# A minibinder against a Pilimelia terevasa thioesterase

The binder covered a helical stretch of this Pilimelia terevasa thioesterase, where leucines lie among acidic and basic side chains, along with parts of nearby loops. It was a 70-residue minibinder that faced the target with its β-strands. All structures and binding effects described here were computed, and none was measured in an experiment.

Target sequence: MTDDALPTAPAAPPPGRFAYDCPLRWSDMDAYGHVNNARFLTLYEEARVAMMFVDARVQGRPLFTAGVVIARQEVDYLRPVTYDTKAAAAAPATVRITLWPEDVRQASFAVRYEMHDGDTLVSRARSVLVAYDVAAERPRRLTDDELLFLHRSAADGAAGTAAPGVPAEVPAGGE

Starting binder: VEVLDARLVKAGEVELDARGRPRVLILVRARFRRDGRRREESLPFNIPAERVNSPRQFFHDLALEALRAR

Modelled complex:
């Protein structure tokens, strides 16, 4: 055991897909011991929130705060996800979600997702989001800062390189 | 399609490509006419970093090429 100190180097990570380790909870399971299919949308939402409201910043200011709404979601359930209570007692059970934007337009974009349990792809998904000014209750265009983030993230996703995982913590009031 | 105006409005951070050459993602705001209607869009381009200070014609040509491909 040589070193417990965290690195302090500030270097920007190389471009890649955003990755998020979503904790699984016992309450996520159905009667068969599998994560409920409807719960997958909530797991994807946690990852999307982390990307859009925690990671998506310009000069320390969060992007997307004016609002977006979901217009469409599609989910492929490729393998069941199980929760092993004995393994979870030893270490928190998680799934890893990688996600990237695509089809970025002036007032909408899609997000594509892949969910892995360890090395196994267990689900894929796609959400269509529409820019919507929540305070004014009307459609809006994406800002140039939002577009720049989305286009950069989409280019990174097309290259297929996953970014290191981001903790499941979100800022207070980031709901 | 007819491009009426095209300007660089935002540039991201300079990043190196696989060969170590500096590149930057930019947004060009284009005003254009298509099917008799005026439109305005912010269009993305990945360009060599030294091209950020190019004359307006460079960005006009980028926008025209991208809009014709659609």

Each step made one or two substitutions in the parent sequence, the best design up to that point, and was compared with it.

## Strand contacts along the target helix

The first step changed binder arginine 29, on strand 3, to glutamine. The arginine had formed a salt bridge with target Asp144. Predicted affinity fell. Gln29 only grazed target Arg141, and in the shifted pose binder Ser42 lost its hydrogen bonds, although Leu27 reached target Leu147. The positive charge probably helped hold the sheet against Asp144.

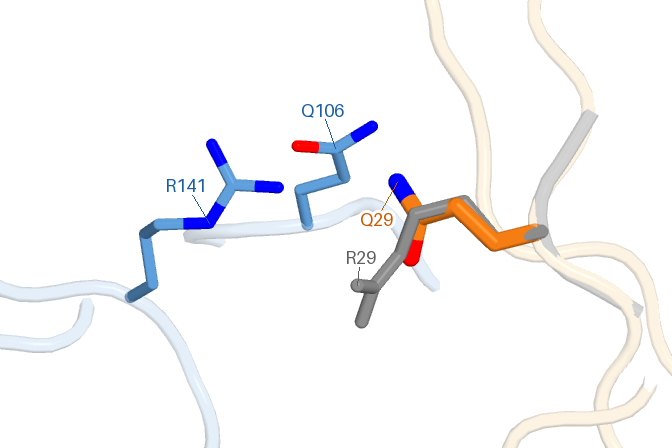
Arginine 29 to glutamine near target Gln106 and Arg141, with the old side chain in gray, the new one in orange and target residues in blue. Dashes in these pictures mark polar contacts in a single prediction; the text follows the consensus of the predictions, so the two can differ.

Serine 42, on strand 4, was changed to glutamine. It had hydrogen-bonded to target Asp144 and, through the backbone, to Gln106. The variant scored below the parent sequence. It could not be placed reliably on the target, perhaps because glutamine was too long for this spot.

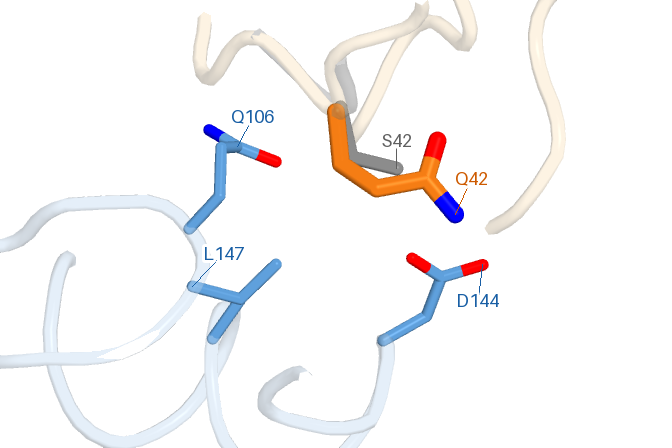
Serine 42 to glutamine, with target Gln106, Asp144 and Leu147.

Alanine 11 to tryptophan was combined with proline 44 to serine. On the binder, Ala11 had brushed target Leu148 from strand 1, and Pro44 had rested against His151 from strand 4. The pair was predicted to impair binding severely. No dependable pose emerged, and either the added bulk or the loss of the rigid proline could have been responsible.

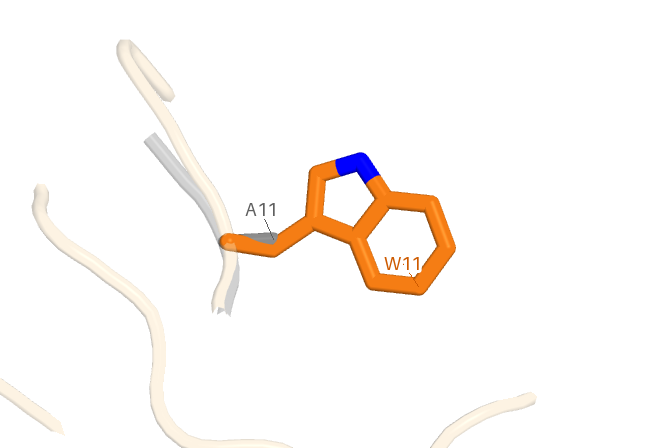
Alanine 11 to tryptophan, with no target residue near enough to be drawn.

The next step changed leucine 27 to glutamine and glutamate 40 to asparagine. Leu27, on strand 3, had lain against target Asp144 and Leu148, while Glu40, on strand 4, had made a backbone hydrogen bond to Arg141. This design was far inferior by the score. Its placement was uncertain. A polar amide may have suited Leu148 poorly, but the two substitutions were not separated.

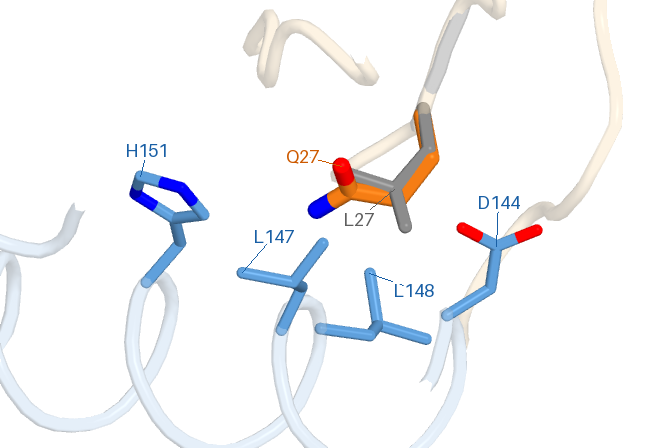
Leucine 27 to glutamine, with target Asp144, Leu147, Leu148 and His151.

Serine 42, the hydrogen-bonding partner of target Gln106 and Asp144, was then changed to threonine. Predicted affinity was essentially unchanged, and the parent sequence was kept. Thr42 and binder Leu27 both met target Leu147, while the bonds at position 42 and the contacts of binder Glu40 and Glu41 disappeared. Nonpolar packing by a still compact residue may have offset those losses.

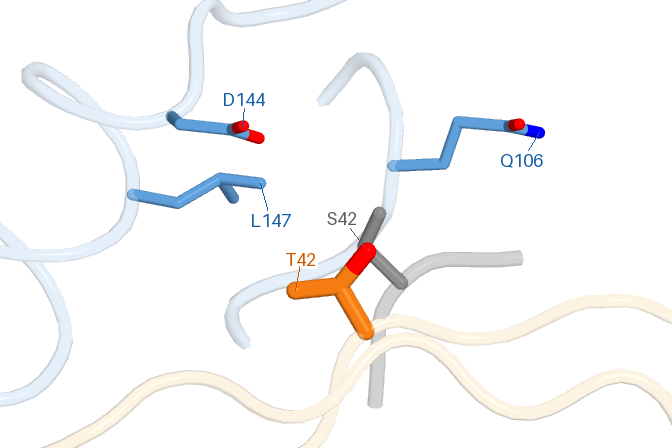
Serine 42 to threonine, with target Gln106, Asp144 and Leu147.

Leucine 27 to valine came together with glutamate 40 to threonine, at the positions that touched target Asp144 and Leu148, and Arg141, respectively. The variant was expected to be a much weaker binder. It had no well-defined pose. Valine is nonpolar but may have been too short to reach Leu148, though an effect of Thr40 could not be excluded.

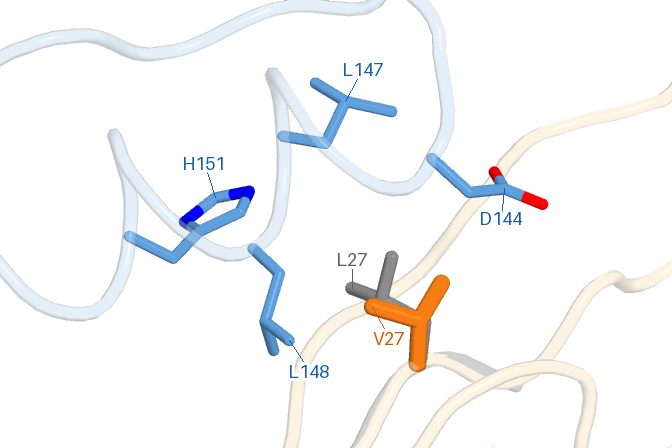
Leucine 27 to valine, with target Asp144, Leu147, Leu148 and His151.

## Strand 1 and its neighboring loop

Binder glycine 12, a loop residue in marginal contact with target Leu148, became tryptophan. The substitution was predicted to impair binding. The ring lay against target Val58, Leu148 and Arg152 in a shifted pose. These added contacts did not explain the outcome, although the loop may have needed the flexibility of glycine.

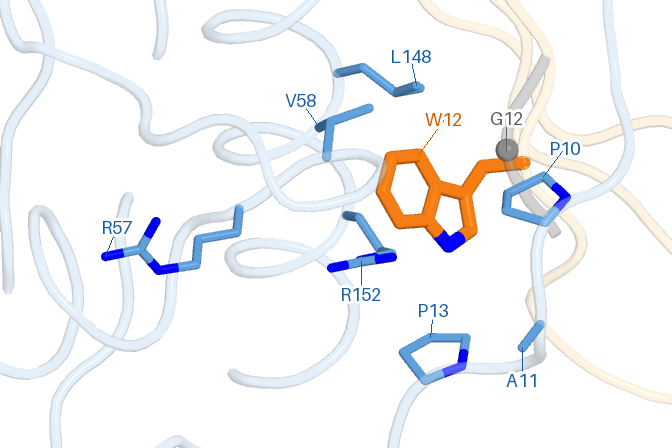
Glycine 12 to tryptophan, with target residues including Val58, Leu148 and Arg152.

Lysine 10, on strand 1, was changed to asparagine. It had leaned on target Asp144 and formed a salt bridge with Asp145. The variant was inferior by the score. Asn10 hydrogen-bonded to Asp145 but no longer covered Asp144, and binder Leu27 picked up target Leu147 as the pose moved. A short polar group was probably a poor replacement for the packing of lysine's hydrocarbon stem.

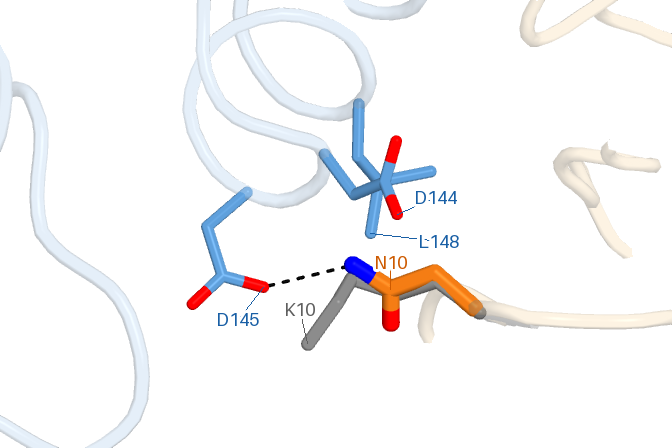
Lysine 10 to asparagine, with target Asp144, Asp145 and Leu148.

Lysine 10 to serine was paired with arginine 29 to histidine. The original residues had formed salt bridges with target Asp145 and Asp144, respectively. Predicted affinity fell sharply. No trustworthy complex was obtained, plausibly because both positions lost reach and charge beside the aspartates, though their separate shares were unknown.

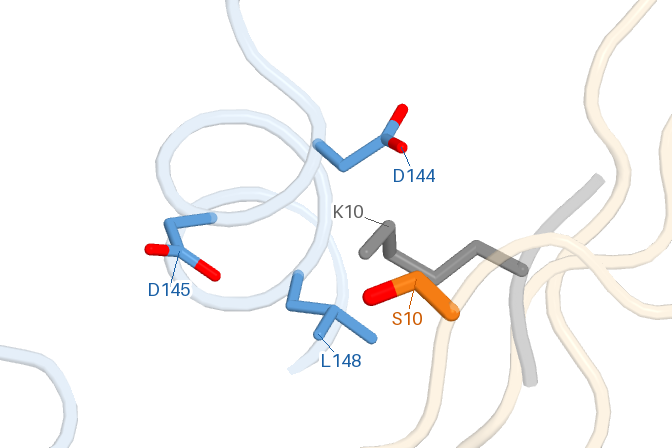
Lysine 10 to serine, with target Asp144, Asp145 and Leu148.

Another step changed only lysine 10, which lay over target Asp144 and Asp145, to tryptophan. This variant scored far below the parent sequence. Its position on the target was unresolved. The broad, rigid ring may not have fitted where a slender chain had.

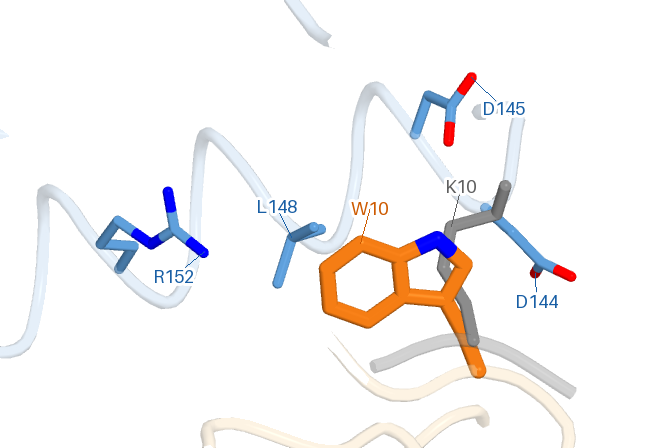
Lysine 10 to tryptophan, with target Asp144, Asp145, Leu148 and Arg152.

## The Arg141 edge and the Leu148 patch

Binder glutamate 40, linked through the backbone to target Arg141, was changed to arginine. The score stayed about level, so the parent sequence remained. Arg40 kept the backbone bond despite the like charge nearby, while binder Lys10 slipped off target Asp144. Tolerance of a charge reversal suggested that this contact depended little on side-chain charge.

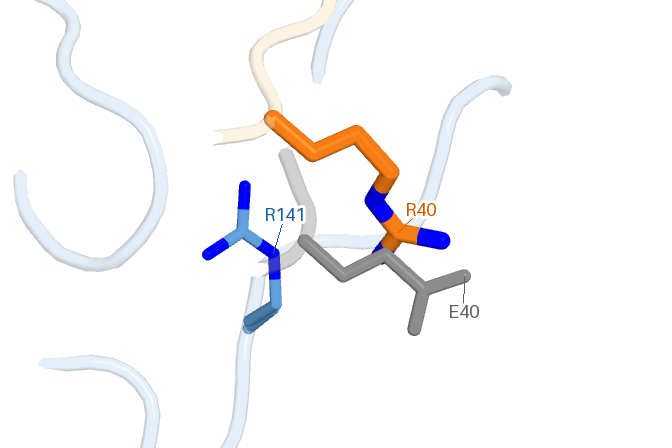
Glutamate 40 to arginine, with target Arg141.

Lysine 10 to leucine was made along with leucine 16 to glutamate. Lys10 had contacted target Asp144 and Asp145, whereas Leu16, on strand 2, had no lasting partner on the target. The pair was predicted to improve binding, and both substitutions entered the parent sequence. In an adjusted pose, Leu10 packed against both aspartates and target Leu148, while Glu16 made no stable contact. A medium-sized aliphatic side chain may have been worth more here than the salt bridge, but neither substitution was tested alone.

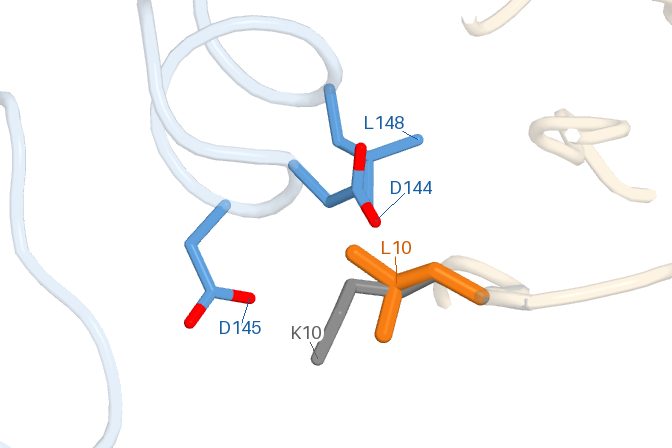
Lysine 10 to leucine, with target Asp144, Asp145 and Leu148.

Leucine 27, seated on target Asp144 and Leu148, was next changed to arginine. Predicted affinity dropped steeply. No convincing pose was found. Although arginine could in principle pair with Asp144, a long charged group probably disrupted the packing on Leu148. This single substitution pointed to Leu27 itself as important.

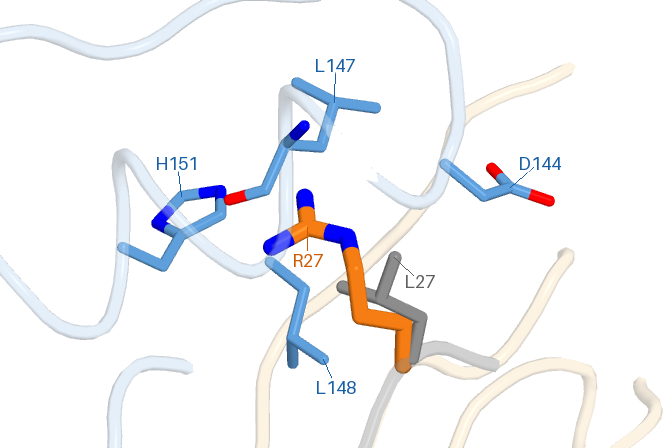
Leucine 27 to arginine, with target Asp144, Leu147, Leu148 and His151.

## Strand 2 and the surrounding positions

Alanine 18, in a binder loop with no regular target contact, became glutamate. The variant scored about the same as the parent sequence and was not carried forward. The pose moved, but Glu18 also found no partner, which probably explained the neutral result.

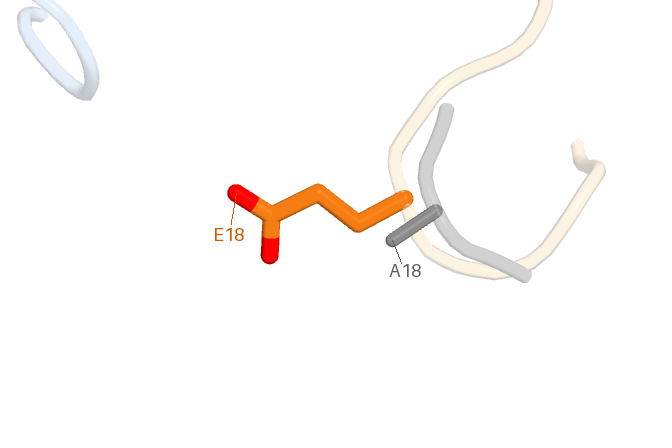
Alanine 18 to glutamate, with no target residue close enough to appear.

Binder glutamate 15, on strand 2, was changed to arginine. It had formed a salt bridge with target Arg152 in the starting design but had no persistent contact in the current parent sequence. The variant was expected to be a stronger binder and became the new parent sequence. Arg15 formed a salt bridge with target Asp156 and lay along target Pro15 and Arg152, and the shifted pose brought binder Glu16 against target Ala11. These gains apparently outweighed the repulsion between the arginines.

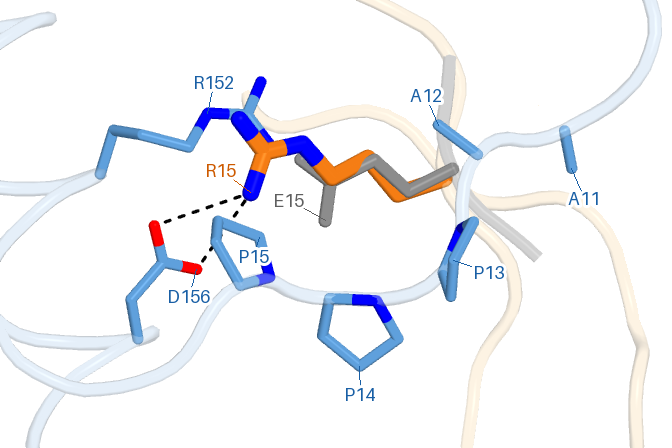
Glutamate 15 to arginine, with target residues including Ala11, Pro15, Arg152 and Asp156.

Leucine 10 to alanine was combined with glutamate 50 to glutamine. Leu10 had covered target Asp144, Asp145 and Leu148, while Glu50, in a loop, had no consistent contact. The design scored below the parent sequence. Ala10 hardly reached Leu148, and Gln50 stayed unengaged. Binder Arg15 also lost target Pro15, and Glu16 lost target Ala11. The shortened side chain at position 10 was the likelier cause, though it was not isolated.

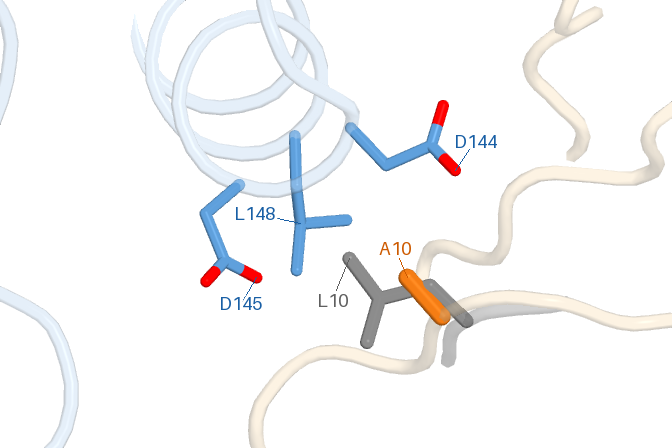
Leucine 10 to alanine, with target Asp144, Asp145 and Leu148.

## The whole interface

The best design carried lysine 10 to leucine, glutamate 15 to arginine and leucine 16 to glutamate. It scored far above the starting binder, and its interface was predicted with confidence.

Final binder: VEVLDARLVLAGEVREDARGRPRVLILVRARFRRDGRRREESLPFNIPAERVNSPRQFFHDLALEALRAR

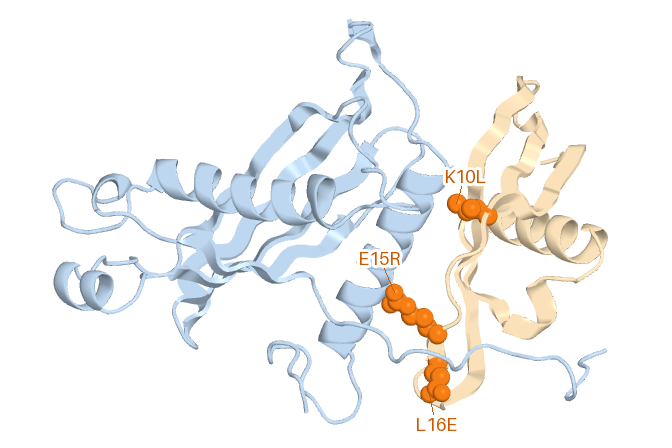
The final complex, with the target in pale blue, the binder in pale orange and the side chains that differ from the start as orange spheres.

The predictions favored aliphatic packing around target Leu148, supplied by binder Leu10, Leu27 and Leu25. The last of these, never varied, also touched target His151 and Arg152, and binder Pro44 added packing on His151. Positive side chains were favored where they met aspartates, with binder Arg29 at Asp144 and Arg15 at Asp156. Binder Glu16 rested on target Ala11 and made a backbone-to-backbone hydrogen bond with Ala12. On strand 4, serine or threonine suited position 42, position 40 bonded through the backbone with either charge, and Glu41 lay against target Gln106.

The predictions argued against tryptophan at binder positions 10 and 12, short side chains at 10, arginine at 27, and glutamine at 29 or 42. Glutamine and valine at 27 were also disfavored, though only in double substitutions. Overall they favored leucine-sized packing at the center of the site, with salt bridges to the aspartates on either side.